Interviewer: The target is the EH domain of Arabidopsis thaliana EH domain-containing protein 1: NQMIYKEWFEFSDSDGDGRITGNDAIKFFTMSNLPRPELKQIWAIADSKRQGYLGFKEFIVAMQLVSLAQTGHEISHEV

The starting design is an 80-residue minibinder: SEEDMENMTLEELKFAKILTEGNLIFAKNILDYLYKERREVPPGSDESKKISKWIKRFKKIKKMLQRILKILEKLIKEKQ

A model of the two together, with the target as the first chain:
């Protein structure tokens, strides 16, 4: 549901510029209670272009990966 | 919407349930964080009002996710 992700994106975007920085992401995704290595993995998959921030589409990918990890499912990308 | 969910395949419903369950855990954790943060700022301050606004918004999200999860569970049961 994109409406819910929009609310979370707005909450995470500390300066409201439409970009989630790595620092914003760390603060926000830590609330998942997932281990730091998993969060780093999720960030790497979501920020695939290595821009150092997430836009809305990338943020949705990150949130979906968090949901998979929180429910005991394997994260799709392992290199 | 409930109508869109009724047209989903069993596998699509199961995936949506996984996402909804994860989102619900996250919403609960965000609310816990926000309640703790509000305790650390002066009552009635601009900061307290900002936090209270987010609490209200995330309470609505939590209720919506709970409703969606109930619908998904029902539909999965019907299609199994």
């Amino acid at each position: 549901n994109q409406m819910i992700y929009k609310e979370w994106f707005e909450f995470s975007d500390s300066d409201g510029d439409g970009r989630i920085t790595g620092n914003d992401a760390i603060k926000f995704f830590t609330m998942s209670n997932l281990p730091r290595p998993e969060l780093k993995q999720i960030w790497a998959i979501a920020d695939s272009k290595r821009q150092g921030y997430l836009g809305f589409k990338e943020f949705i990918v990150a949130m979906q990966l968090v949901s998979l990890a929180q429910t005991g499912h394997e994260i799709s990308h392992e290199v | 919407s409930e109508e869109d969910m009724e047209n989903m395949t069993l596998e699509e419903l199961k995936f949506a349930k996984i996402l909804t369950e994860g989102n619900l855990i996250f919403a609960k954790n965000i609310l816990d964080y926000l309640y703790k943060e509000r305790r650390e700022v002066p009552p009635g301050s601009d900061e307290s009002k900002k936090i209270s606004k987010w609490i209200k918004r995330f309470k609505k999200i939590k209720k919506m996710l709970q409703r969606i999860l109930k619908i998904l569970e029902k539909l999965i049961k019907e299609k199994q």

Designer: Every structure and outcome here comes from computed predictions of the interface, not from measurements of binding.

Interviewer: The first trial combines I30Q and F58W. What happens?

Designer: The pair is predicted to be damaging. The binder's Ile30 normally rests against the target's Trp8, Phe11, Phe28 and Met31, and its Phe58 shares Trp8 and Phe11. The mutant has no reliable docked structure. A polar amide in that greasy patch could be responsible, as could the larger ring.

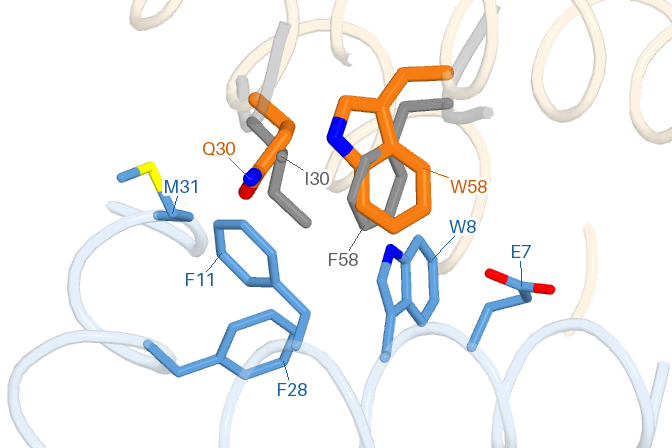
I30Q and F58W beside target Trp8, Phe11, Phe28 and Met31, with old side chains gray, new ones orange and target residues blue. Only one of the repeated predictions is pictured each time, with dashes for its possible hydrogen bonds; a bond that most other predictions lack is treated as absent in the text.

Interviewer: What about G22L with I68L?

Designer: This is also predicted to be damaging. Leu22 presses against the target's Ser67 and Gln70, which glycine only grazed, while Leu68 has no lasting contact. Nearby, the binder's Ile18 and Leu19 lose packing, so the added bulk at 22 may displace the helix.

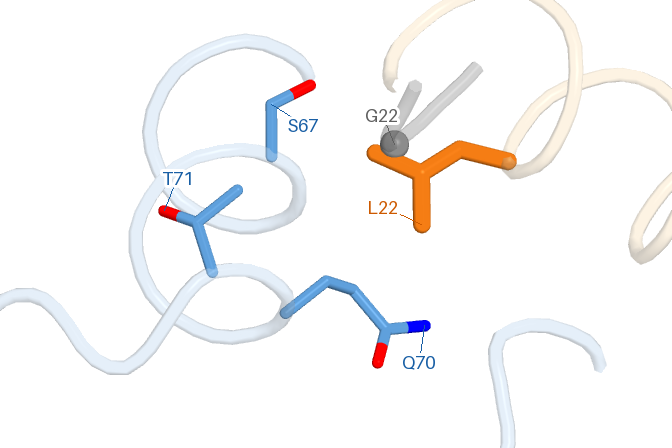
G22L with target Ser67, Gln70 and Thr71.

Interviewer: And A27K with R57I?

Designer: They are predicted to be severely damaging, and no dependable pose emerges. Isoleucine cannot replace Arg57's salt bridges to the target's Glu7 and Glu10, and lysine puts a long, charged chain where Ala27 brushed the target's Trp8. Either could explain it.

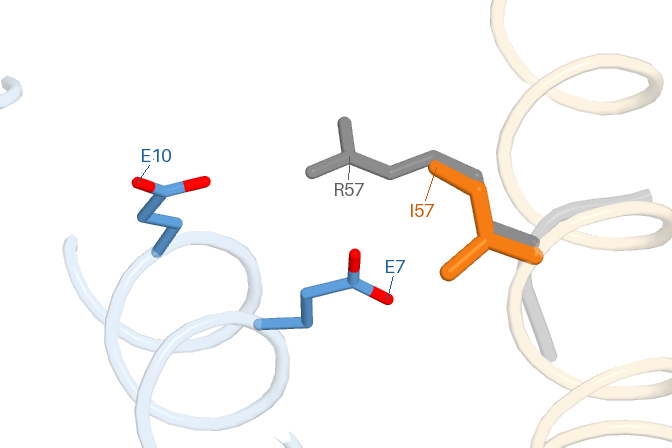
R57I with target Glu7 and Glu10.

Interviewer: Next come N23P and L24I.

Designer: These are predicted to be tolerated, without displacing the incumbent. Proline keeps Asn23's packing on the target's Trp8 but gives up hydrogen bonds to Tyr5 and Ser67, suggesting those bonds are dispensable. Position 24 makes no consistent contact either way.

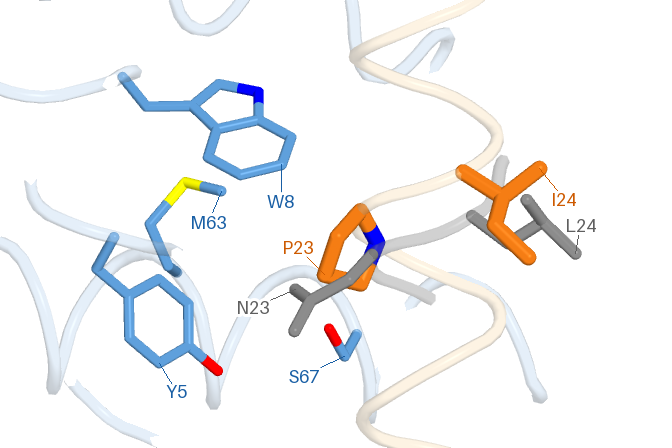
N23P and L24I with target Tyr5, Trp8, Met63 and Ser67.

Interviewer: How do L34W and F58W fare?

Designer: The combination is predicted to be highly damaging. Leu34 and Phe58 both lean on the target's Phe11, and with tryptophans there the binder cannot be placed confidently. Crowding is plausible, though F58W is never tested alone.

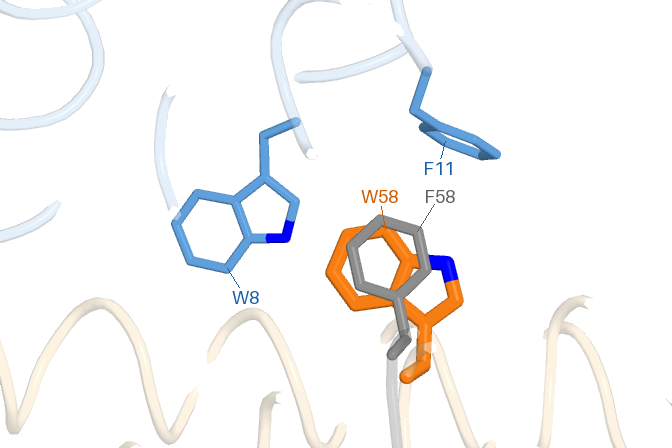
F58W with target Trp8 and Phe11.

Interviewer: What does E21Q do?

Designer: It is predicted to be advantageous, and the mutant becomes the incumbent. Glutamine removes a negative charge but, like glutamate, only skims the target's Thr71. Elsewhere, the binder's Ile18 gains packing on Ser67 and its Phe26 on Val66, while some hydrogen bonds to Ser67 disappear. The contacts offer no clear explanation.

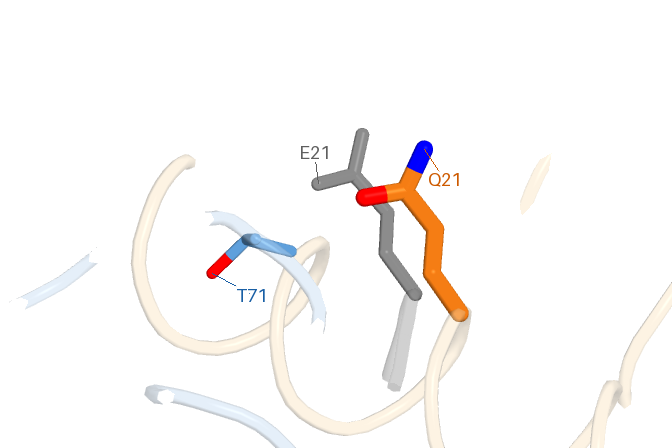
E21Q with target Thr71.

Interviewer: On that background, what about I18Q and F26T?

Designer: Together they are predicted to be damaging. Phe26 nestles among the target's Trp8, Phe28, Phe29, Met31, Ser32, Met63 and Val66. Threonine keeps only Trp8 and adds a hydrogen bond to Gln70. Gln18 hydrogen-bonds to the target's Thr71 but loses Ser67 and His73. The new bonds probably cannot repay the lost packing.

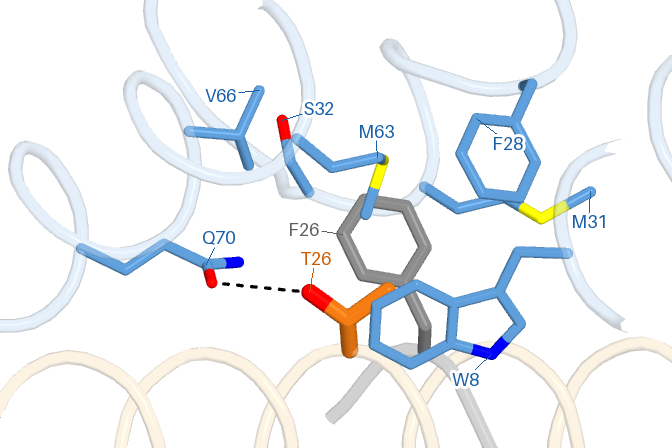
F26T with target Trp8, Phe28, Met31, Ser32, Met63, Val66 and Gln70.

Interviewer: The next trial pairs F15I with I61N.

Designer: That is predicted to be tolerated, and the incumbent stays. Ile15 lacks Phe15's contact with the target's Leu68. Where Ile61 packed on the target's Glu7 and Trp8, asparagine hydrogen-bonds to both and touches Ile4, so a small polar residue seems to fit.

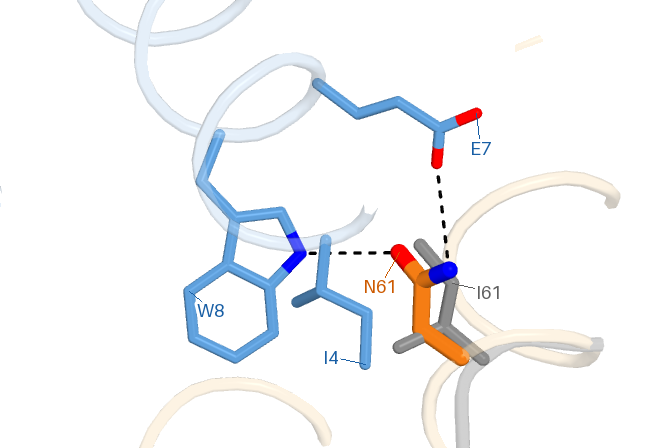
I61N with target Ile4, Glu7 and Trp8.

Interviewer: And R57K with F58L?

Designer: Again the pair is predicted to be tolerated, with no gain to carry forward. Lysine preserves the salt bridge to the target's Glu7 but not Glu10, and leucine keeps Trp8 but not Phe11. Retaining both charge and hydrophobic character may be enough here.

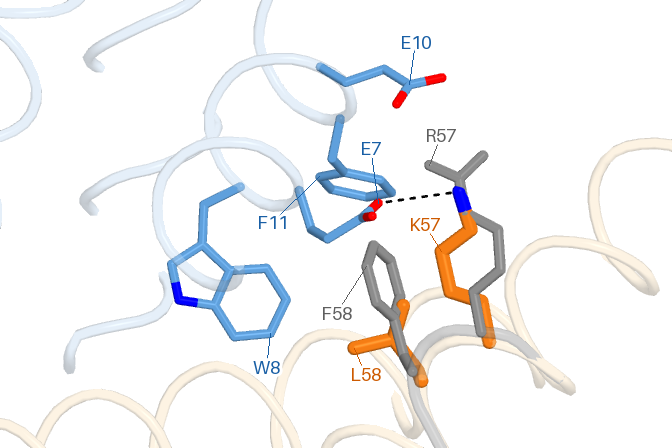
R57K and F58L with target Glu7, Trp8, Glu10 and Phe11.

Interviewer: What happens with A27L and F58Y?

Designer: They are predicted to be strongly damaging. Yet Leu27 meets the target's Trp8 as alanine did, and Tyr58 meets Trp8 and Phe11 as phenylalanine did. The binder's Ile18 loses Ser67 and Thr71 on the target, hinting that the larger side chains shift the fit.

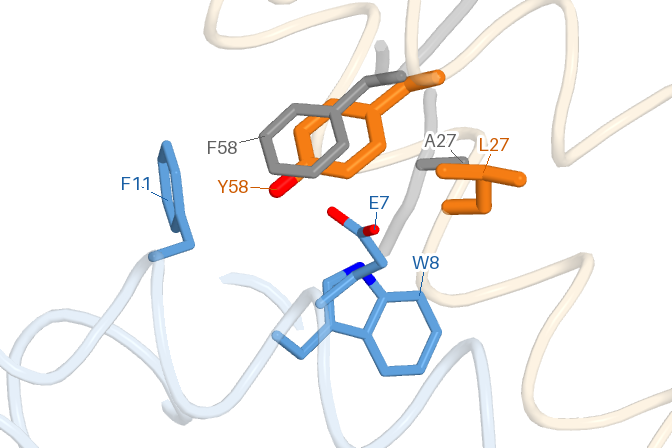
F58Y and A27L with target Glu7, Trp8 and Phe11.

Interviewer: And F58Y alone?

Designer: It is predicted to be damaging, though less so. Its partners are unchanged, so contacts don't explain the loss; perhaps the hydroxyl is poorly accommodated. The comparison suggests that A27L adds its own penalty, and that room beside the target's Trp8 is limited.

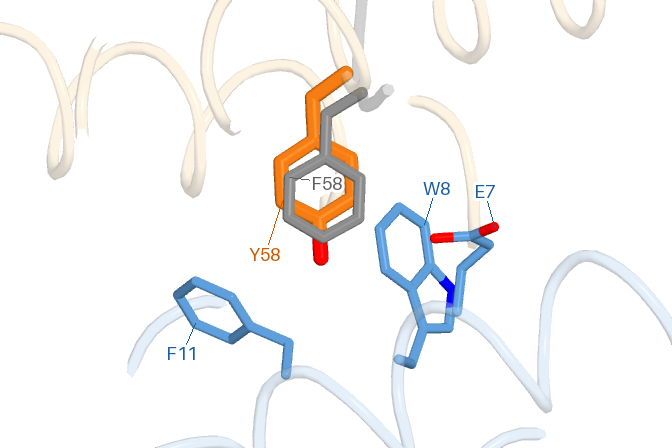
F58Y with target Glu7, Trp8 and Phe11.

Interviewer: How about L19H with I61R?

Designer: This trial is predicted to be damaging. His19 trades packing on the target's Gln64 for hydrogen bonds to Tyr5 and Ser67. Arg61 forms a salt bridge with the target's Glu7 and touches Ile4, but leaves Trp8, a partner both isoleucine and asparagine retain. Either lost contact could outweigh the new polar ones.

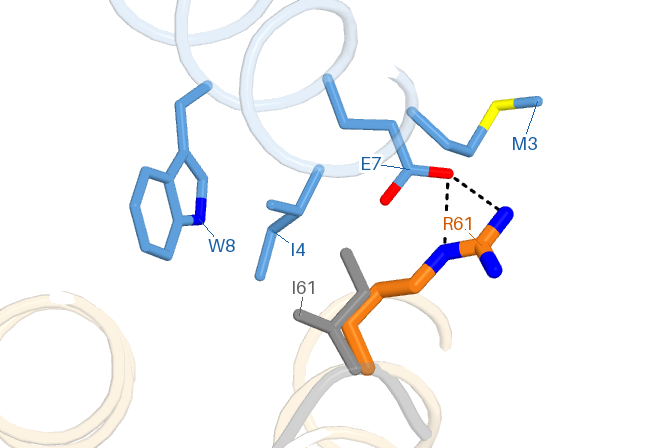
I61R with target Met3, Ile4, Glu7 and Trp8.

Interviewer: What is the verdict on F15L?

Designer: It is predicted to be tolerated, leaving the incumbent in place. Leucine hardly reaches the target's Leu68. Taken with the earlier isoleucine, this suggests Phe15's contact contributes little.

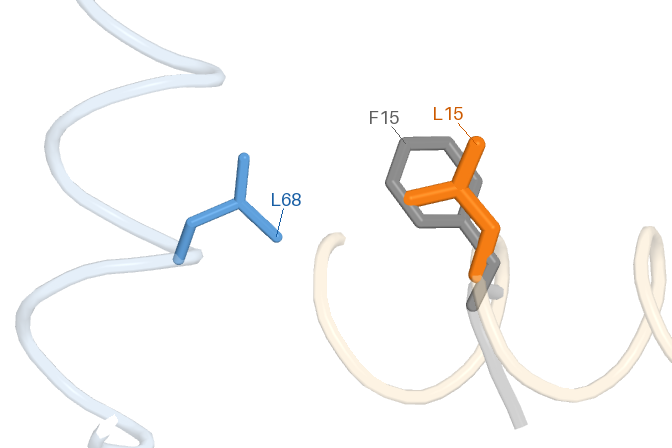
F15L with target Leu68.

Interviewer: Now F26R and I30V.

Designer: These are predicted to be damaging. Arg26 hydrogen-bonds to the target's Ser67, Gln70 and Met63 backbone, but abandons Phe28, Phe29, Met31 and Ser32. The shorter Val30 loses the target's Trp8 and Phe28. Both mutations thin the hydrophobic packing, which is the likely cost.

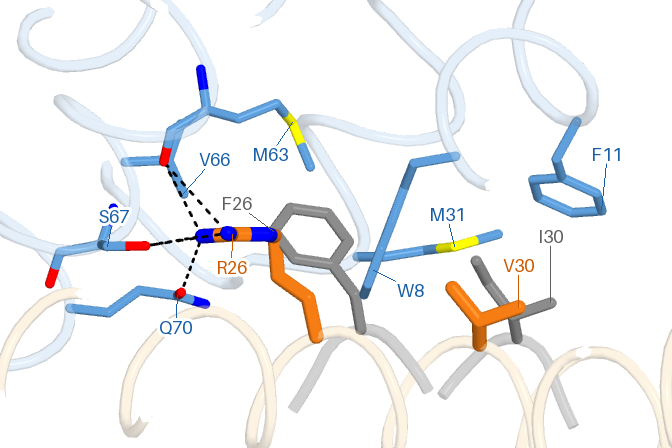
F26R and I30V with target Trp8, Phe11, Met31, Met63, Val66, Ser67 and Gln70.

Interviewer: What comes of D4E with Y33H?

Designer: The pair is predicted to be strongly advantageous, giving a new incumbent. His33 keeps tyrosine's packing on the target's Met31, loses Phe11, and hydrogen-bonds to Asn33 in a target loop. A smaller polar ring may suit that edge. Position 4 has no stable target contact before or after, so histidine is the likelier contributor, but neither mutation is tested alone.

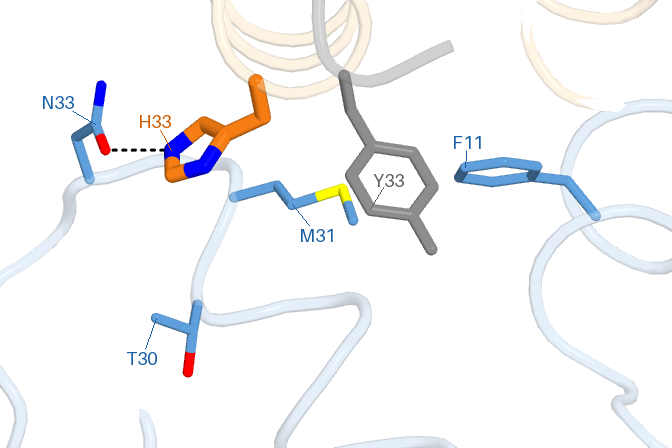
Y33H with target Phe11, Thr30, Met31 and Asn33.

Interviewer: And W54F with F58L?

Designer: Against the new incumbent, they are predicted to be very damaging. Phe54 keeps the target's Phe11 but loses tryptophan's contact with Glu10, while Leu58 again loses Phe11. Since F58L was tolerated earlier, W54F or the combined shrinkage is suspect, although the background also differs.

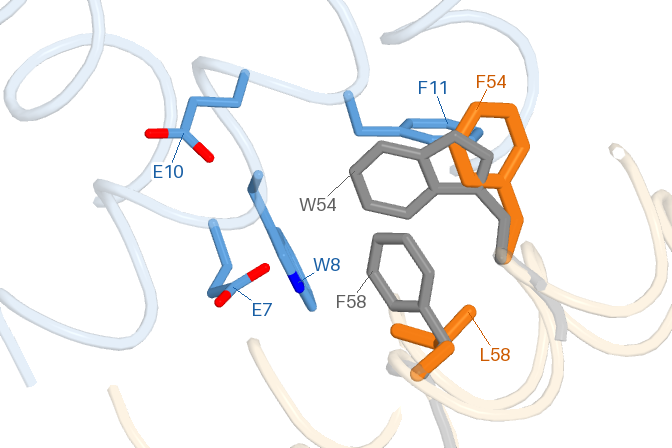
W54F and F58L with target Glu7, Trp8, Glu10 and Phe11.

Interviewer: Which design comes out best overall?

Designer: The one carrying D4E, E21Q and Y33H, which is predicted to be far better than the start and has a confidently modelled interface: SEEEMENMTLEELKFAKILTQGNLIFAKNILDHLYKERREVPPGSDESKKISKWIKRFKKIKKMLQRILKILEKLIKEKQ

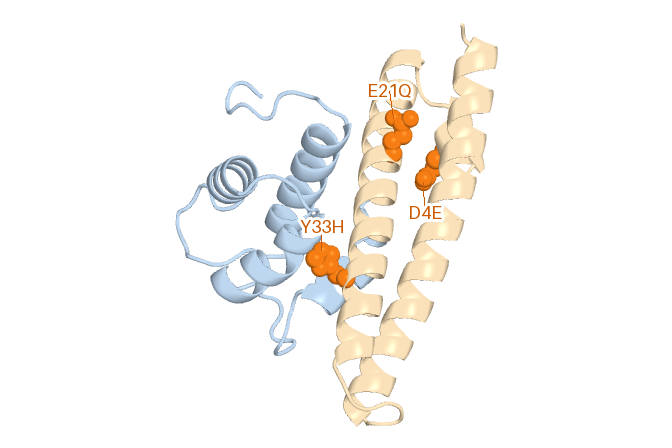
The whole final complex, with the target pale blue, the binder pale orange and side chains that differ from the start as orange spheres.

Interviewer: So what does this target want from a binder?

Designer: The predictions favor close hydrophobic packing from the binder's second and third helices. Phe26 and Ile30 cover the target surface around Trp8, Phe28 and Met31, while Leu34, Trp54 and Phe58 gather around its Phe11. Position 57 appears to need a positive charge facing the target's Glu7, with arginine also reaching Glu10. At the edges, the favored design has neutral glutamine at 21 and histidine at 33, while positions 15, 23, 24 and 61 allow some variation.

Because most mutations come in pairs, the cautions are mostly inferences. Keep binder positions 22 and 27 small, avoid tyrosine or tryptophan at 58, and don't shrink 54 and 58 together. Above all, the predictions argue against trading hydrophobic packing at 26 and 30 for extra hydrogen bonds.